Engineer: The target is a carrier domain-containing protein from Streptomyces.

Target sequence: MEQAATGTEETTLTAVRDVVAPLWCEALQVPEVADADDFFALGGHSLAALHVMTTVEQTYQVELGGVRDIWENPTLGEFVAAVAALVTDPAE

Starting binder sequence: SSFPEDLRDYYVLLEAIEQLEGQLTPQDRRDIQRVLDEIDRAPRREVGRVVQKLFKLLKRIVRRLINQ

Folding the sequences together gives this model.
């Protein structure tokens, strides 16, 4: 993974993490998650992953798919980065 | 994506279908079965495309269930 972070991109990453981490906590039934935690290693199931993805899609009005799916980015940090990349184009 | 990645995605989606079992309408089951049949007949080069079709279908179903 390669990311050139700026102040704006770091703010976006933080904002996305603040939305996504609670969704993971609820789906996984844990009180907190760290960036290195793998959704499926923490007991996540494919349906729980779909629920997280569809909630994120509704929240940000984006379409997740392919390379940016939770299955291809299974850690919290990876998934947050993938979502943030879709939402870092704010003029759109 | 590669063919092994396409097959992994496919098996992940089959698991999701099993977990959705009791929440699927008869129409959902027909729509899913149609795509599963298409995957069975697909040449190797098209499997990734049809697996993406199944993924999009399941996302639409889950979105509907979330919004109930």
């Amino acid at each position: 993974m390669e990311q050139a972070a700026t102040g704006t991109e770091e703010t976006t990453l933080t904002a996305v993490r603040d939305v996504v981490a609670p969704l993971w906590c609820e789906a996984l039934q844990v009180p907190e998650v760290a960036d290195a935690d793998d959704f499926f290693a923490l007991g996540g199931h494919s349906l729980a992953a779909l629920h997280v993805m569809t909630t994120v899609e509704q929240t940000y009005q984006v379409e997740l798919g392919g390379v940016r799916d939770i299955w291809e980015n299974p850690t919290l940090g990876e998934f947050v980065a993938a979502v943030a990349a879709l939402v870092t184009d704010p003029a759109e | 994506s590669s063919f092994p990645e396409d097959l992994r995605d496919y098996y992940v989606l089959l698991e999701a279908i099993e977990q959705l079992e009791g929440q699927l309408t008869p129409q959902d089951r027909r729509d899913i079965q149609r795509v599963l049949d298409e995957i069975d007949r697909a040449p190797r080069r098209e499997v990734g495309r049809v697996v993406q079709k199944l993924f999009k279908l399941l996302k639409r179903i889950v979105r509907r269930l979330i919004n109930q």

Analyst: All structures and binding changes here are computed predictions, not lab measurements.

Engineer: The first trial makes the binder replacements L58W and V62Q in helix 3. Both old residues touch target L50, and V62 also meets target H51 and T54. If built, would this variant bind better than its parent, the starting design?

Analyst: Probably not; it is predicted to fall far short, with no reliable pose. Bulky tryptophan may crowd this patch, or polar glutamine may suit it less than valine.

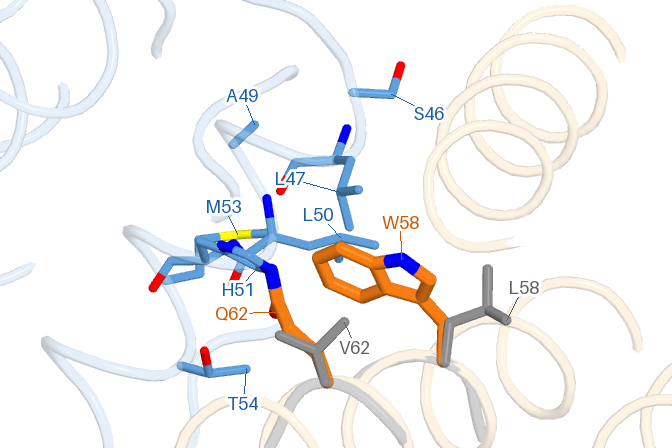
L58W and V62Q laid onto the parent's pose, with old side chains gray, new ones orange and target residues, including L50, H51 and T54, blue. The close-ups each come from a single predicted structure, whose polar contacts are dashed; some don't hold up in repeat predictions, and the text doesn't count them.

Engineer: What's the verdict on V62R with N67Y? Binder V62 sits on that same patch, and loop residue N67 hydrogen-bonds to target Q58.

Analyst: Unfavourable, with much weaker predicted binding and no dependable placement. Both trials put a longer, polar side chain at 62, suggesting a preference for something compact and nonpolar, though neither isolates it.

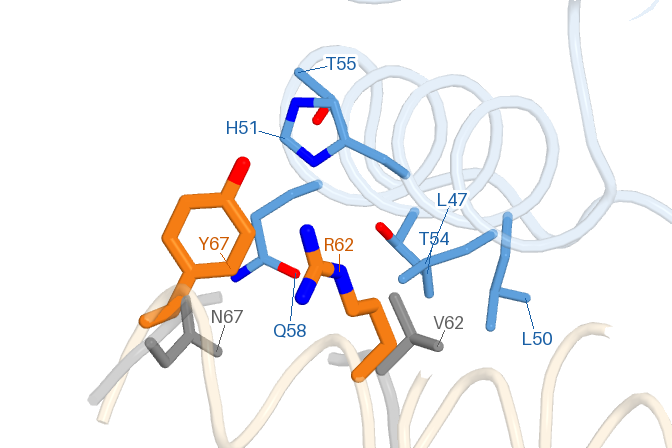
V62R and N67Y near target L50, H51, T54 and Q58.

Engineer: Next come A16V and I66Q. In helix 1, A16 touches target S46; in helix 3, I66 rests on target T54. Does the variant retain, exceed or fall short of the parent's binding?

Analyst: It far exceeds it in the prediction and becomes the parent. V16 reaches target L47 and L50 as well as S46, while Q66 hydrogen-bonds to target H51, T54 and T55. Binder K59 also gains a salt bridge to target E63. Valine plausibly covers the leucines while glutamine satisfies polar groups, but their contributions can't be separated.

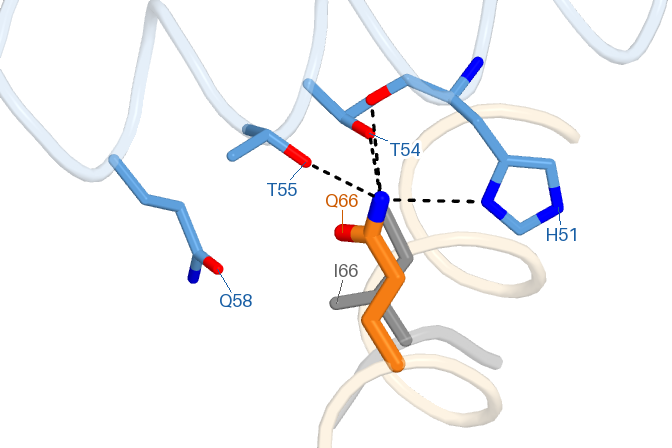
I66Q beside target H51, T54 and T55.

Engineer: Is binding lost with R8I and V51I? In helix 1, R8 lies near the likewise positive target R68; V51, in helix 3, has no steady target contact.

Analyst: No, predicted binding improves, and this becomes the parent. I8 packs against target R68, while I51 stays out of contact. Relief of charge repulsion is a likely reason, though I51 could help indirectly.

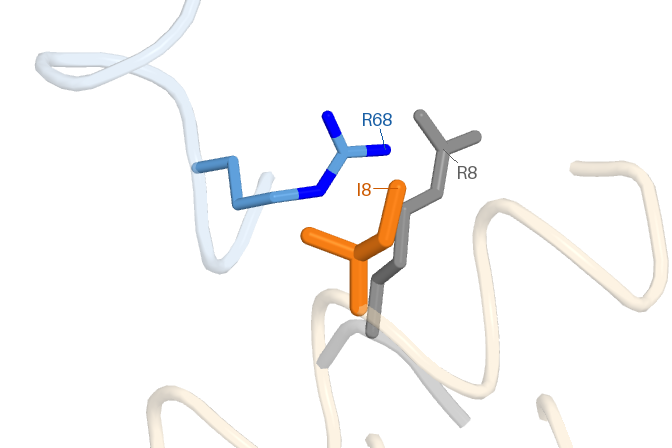
R8I beside target R68.

Engineer: Take D37R and Q52E. D37, in helix 2, makes no lasting target contact, and Q52, in helix 3, hydrogen-bonds to the backbone of target G65. Would this variant beat the parent?

Analyst: Probably not; expect much weaker binding. Neither new residue holds onto the target, and binder Q19 loses target H45. Glutamate lacks glutamine's hydrogen-bond donor, which may explain the missing backbone bond. The contacts don't reveal what R37 contributes.

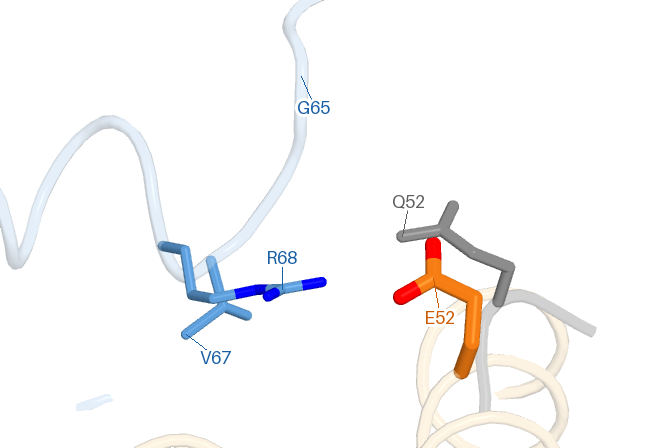
Q52E near target G65, V67 and R68.

Engineer: What's the verdict on E5G and D9G in helix 1? E5 grazes target R68, while D9 forms a salt bridge with it and also packs against target V67.

Analyst: Unfavourable, with weaker modelled binding. Neither glycine keeps a contact, and binder V12 and L13 let go of target V67. The lost salt bridge may matter, as may glycine's tendency to loosen helices.

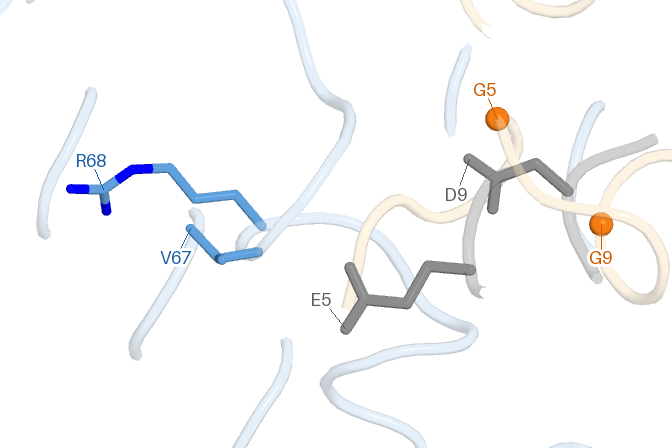
E5G and D9G near target V67 and R68.

Engineer: Now Q52E comes with K56H, also in helix 3. Q52 has its bond to target G65, and K56 has no steady partner on the target. Is the parent's binding retained, exceeded or missed?

Analyst: The variant is predicted to fall short. E52 again loses the bond, H56 only brushes target E63, and binder F55 slips off target L50. The repeat hints that the amide at 52 is useful.

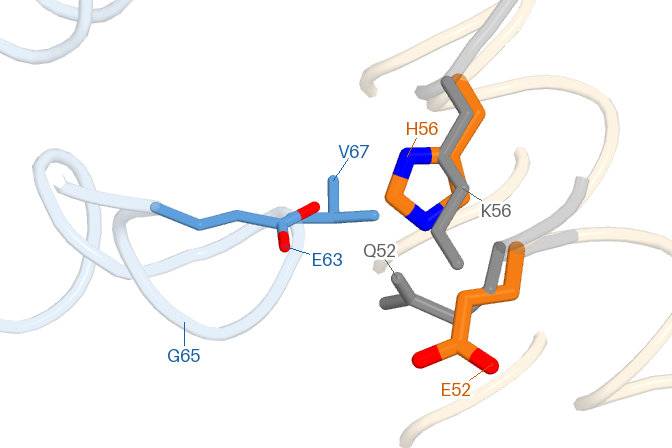
Q52E and K56H near target E63, G65 and V67.

Engineer: Consider F55L and K59R in helix 3. F55 covers target L50, M53, G66 and V67. K59 lies along target L50 and T54, pairs with E57 and bonds to the L64 backbone. Is binding lost?

Analyst: Yes, predicted binding declines sharply, and no convincing pose emerges. Leucine may underfill the ring's space, or arginine's broader tip may fit poorly despite keeping the charge.

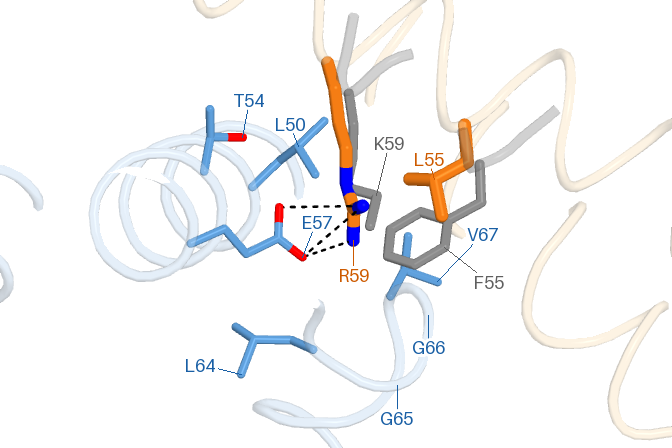
F55L and K59R among target L50, T54, E57 and V67.

Engineer: Suppose D9H and V16Y were built. D9 pairs with target R68, and V16 nestles against target S46, L47 and L50. Would that outdo the parent?

Analyst: Probably not; it is computed to be far worse, without a trustworthy pose. Tyrosine may be too large for valine's site, and histidine gives up the negative charge facing target R68.

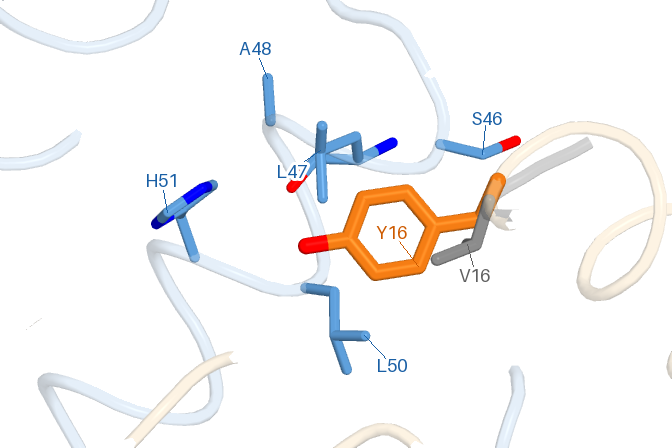
V16Y laid onto the parent's pose, near target S46, L47 and L50.

Engineer: And the verdict on D9S and V16A, starting from those same contacts?

Analyst: Unfavourable, with a large predicted drop. S9 has no stable contact, A16 reaches only target S46, and binder V12 and L13 lose target V67. Giving up both the salt bridge and the leucine packing probably loosens helix 1's grip.

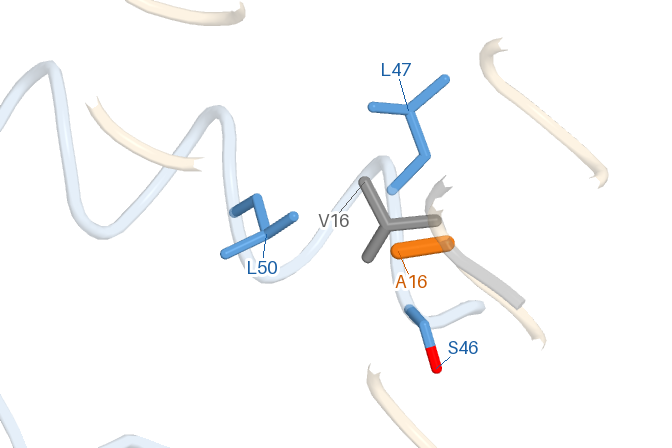
V16A beside target S46, L47 and L50.

Engineer: Next are L13H and Q52A. L13, in helix 1, leans on target V67, and Q52 bonds to target G65. Does this match, exceed or trail the parent?

Analyst: It trails in predicted binding. Both contacts vanish, as does binder D9's salt bridge with target R68. Histidine is probably a poorer partner for a nonpolar valine, and alanine's side chain cannot hydrogen-bond.

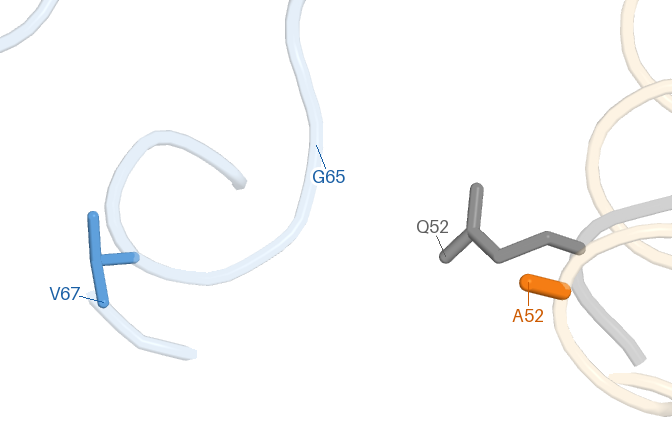
Q52A near target G65 and V67.

Engineer: Is binding lost with L58V and K59R? L58 only skims target L50, whereas K59 spans target L50, T54, E57 and L64.

Analyst: Yes, modelled binding falls steeply, and the pose is uncertain. Both variants carrying K59R end this way, which casts suspicion on arginine, although valine could also destabilize helix 3.

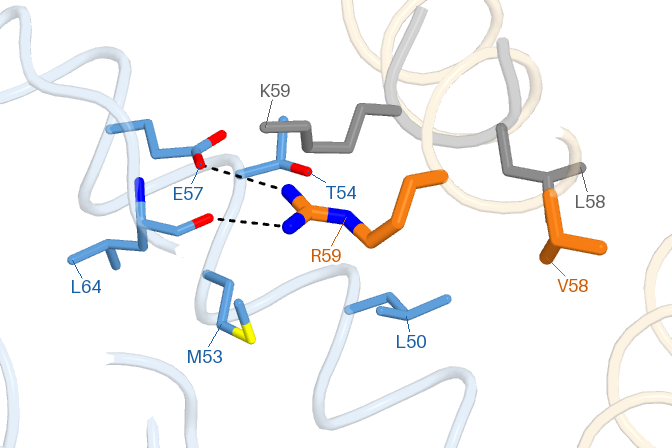
L58V and K59R near target L50, T54, E57 and L64.

Engineer: Now E5S and Q66S. E5 brushes target R68, and Q66 hydrogen-bonds to target H51, T54 and T55. Would this variant bind better?

Analyst: Probably not; it is expected to be weaker. S5 gains a hydrogen bond to target R68, but S66 keeps only target H51. Serine seems too short to span glutamine's site.

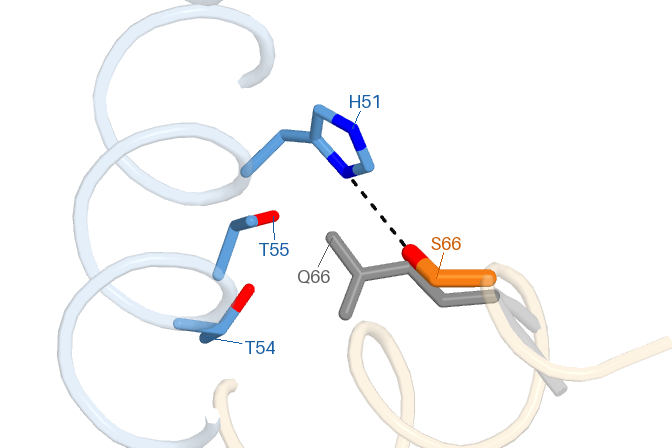
Q66S beside target H51, T54 and T55.

Engineer: What's the verdict on L20V and F55Y? L20, in helix 1, rests on target L47, and F55 covers target L50, M53, G66 and V67.

Analyst: Unfavourable: predicted binding is far weaker. V20 hardly reaches target L47, and Y55 keeps only target L50. Tyrosine's hydroxyl may be unwelcome in this largely nonpolar site, and valine may be too short.

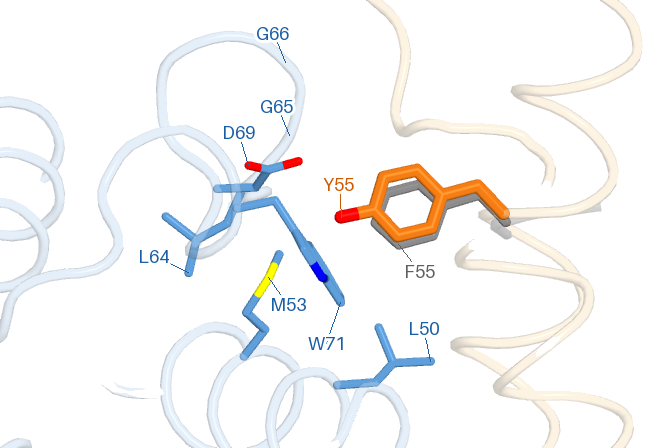
F55Y near target L50, M53 and G66.

Engineer: Take L13G and R63F. L13 touches target V67. R63, in helix 3, lies against target T54 and Q58 and forms a salt bridge with E57. Does the variant match, exceed or fall short of the parent?

Analyst: It falls far short in the prediction. G13 loses its contact, and F63 retains only target Q58. Removing nonpolar packing on one helix and a charge pair on another could both contribute.

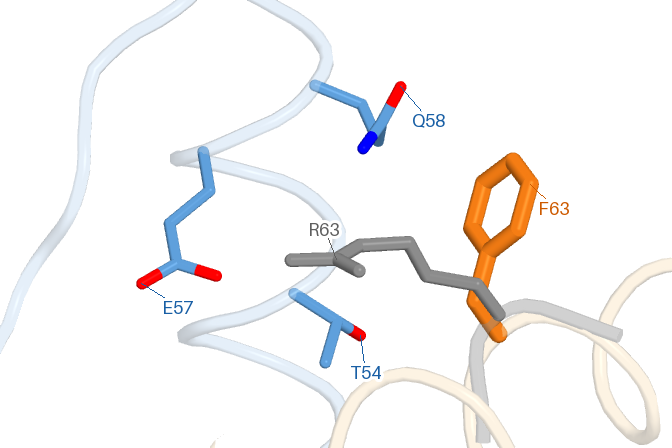
R63F near target T54, E57 and Q58.

Engineer: Is binding lost with E5Q and Q23L in helix 1? E5 and Q23 lightly touch target R68 and L47, respectively.

Analyst: Yes, computed binding drops sharply. Q5 hydrogen-bonds to target R68, binder I8 loses its contact there, and L23 finds no lasting partner. These small shifts don't explain so large a decline.

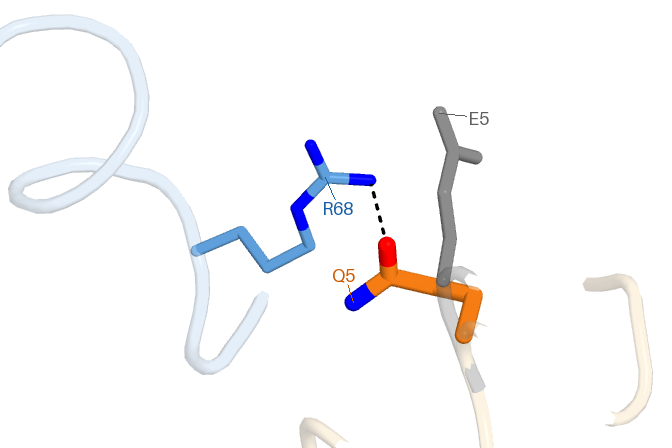
E5Q beside target R68.

Engineer: Suppose I8D and Q66Y were built. I8 leans on target R68, and Q66 bonds to target H51, T54 and T55. Would that beat the parent?

Analyst: Most likely, yes; predicted binding improves, and it becomes the parent. D8 still lies against target R68, and Y66 packs against target H51 without glutamine's hydrogen bonds. Negative charge near the arginine may help, though D8 shows no salt bridge, and so may an aromatic ring against the histidine.

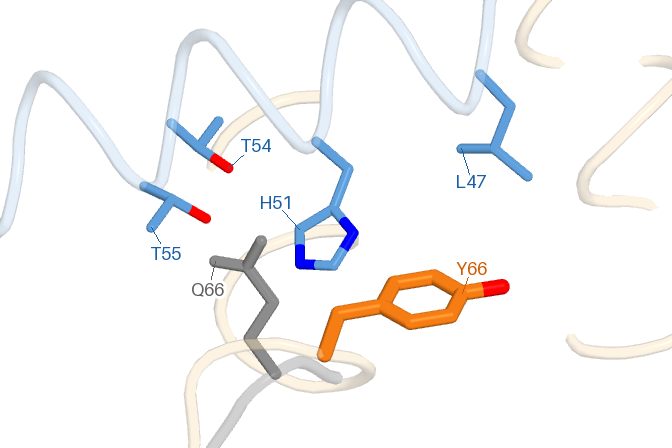
Q66Y beside target H51, T54 and T55.

Engineer: What's the verdict on V16A and Y66Q? V16 meets target S46, L47 and L50, and Y66 rests on target H51.

Analyst: Unfavourable, with much weaker modelled binding. Q66 recovers its hydrogen bonds, but A16 loses both target leucines. Both returns to alanine fare badly, suggesting that valine's packing matters, though neither isolates it.

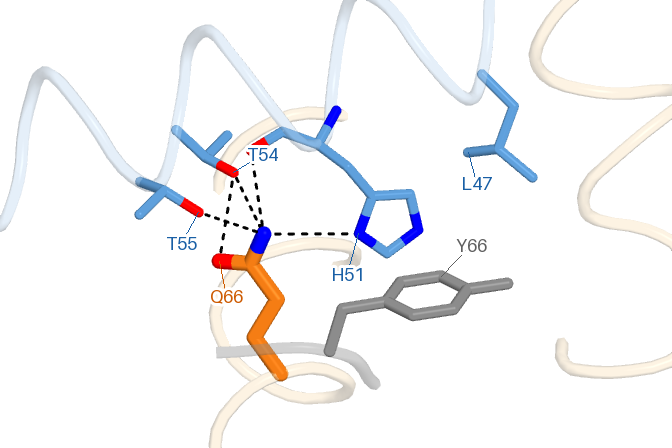
Y66Q beside target H51, T54 and T55.

Engineer: Now V16W and V62G. V16 has those same contacts, and V62 sits on target L50, H51 and T54. Does the variant match, exceed or trail the parent?

Analyst: It is predicted to trail far behind. W16 reaches target A49 and V67 but leaves L47, and G62 only grazes target L47 and L50. Tryptophan may displace helix 1, while glycine probably leaves a gap and weakens helix 3.

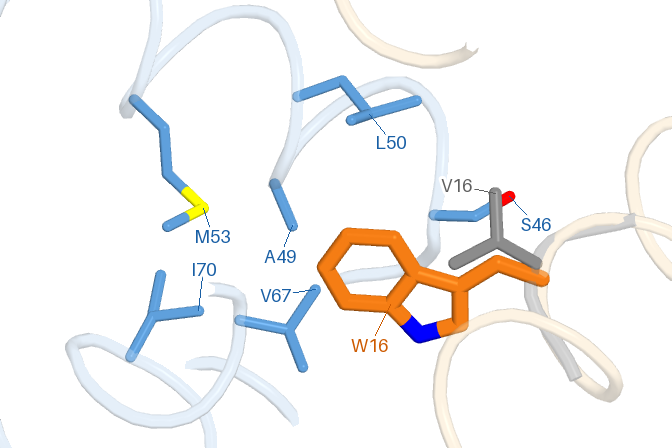
V16W, with the parent laid onto the new pose, near target S46, A49, L50 and V67.

Engineer: Which design is best overall?

Analyst: The one carrying R8D, A16V, V51I and I66Y, predicted to bind far better than the starting design.

Its sequence: SSFPEDLDDYYVLLEVIEQLEGQLTPQDRRDIQRVLDEIDRAPRREVGRVIQKLFKLLKRIVRRLYNQ

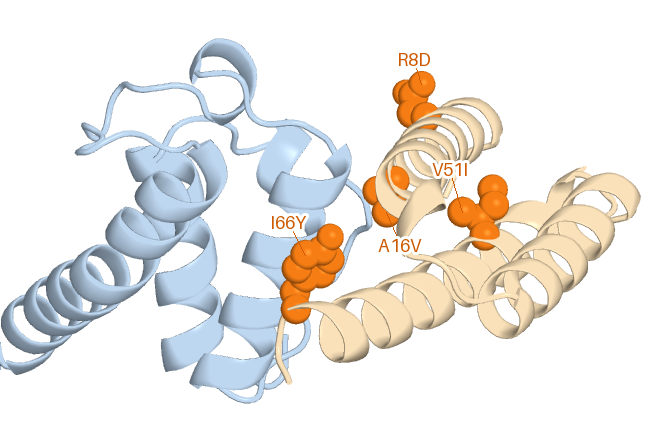
The final complex, with the target pale blue, the binder pale orange and side chains that differ from the start as orange spheres.

Engineer: What does this target want from a binder?

Analyst: The predictions favour a closely fitted nonpolar centre on binder helices 1 and 3: valines at 16 and 62 and phenylalanine at 55 around target L50, with binder L20 on target L47 and binder V12 and L13 on target V67. Around it, they favour aspartates at 8 and 9 facing target R68, lysine at 59 and arginine at 63 facing target E57, tyrosine at 66 against target H51, and glutamines at 19 and 52 for hydrogen bonding.

They disfavour alanine or large rings at 16, glycine or long polar residues at 62, leucine or tyrosine at 55, arginine at 8 or 59, and losing the acid at 9. Because the replacements come in pairs, each single-position preference remains an inference.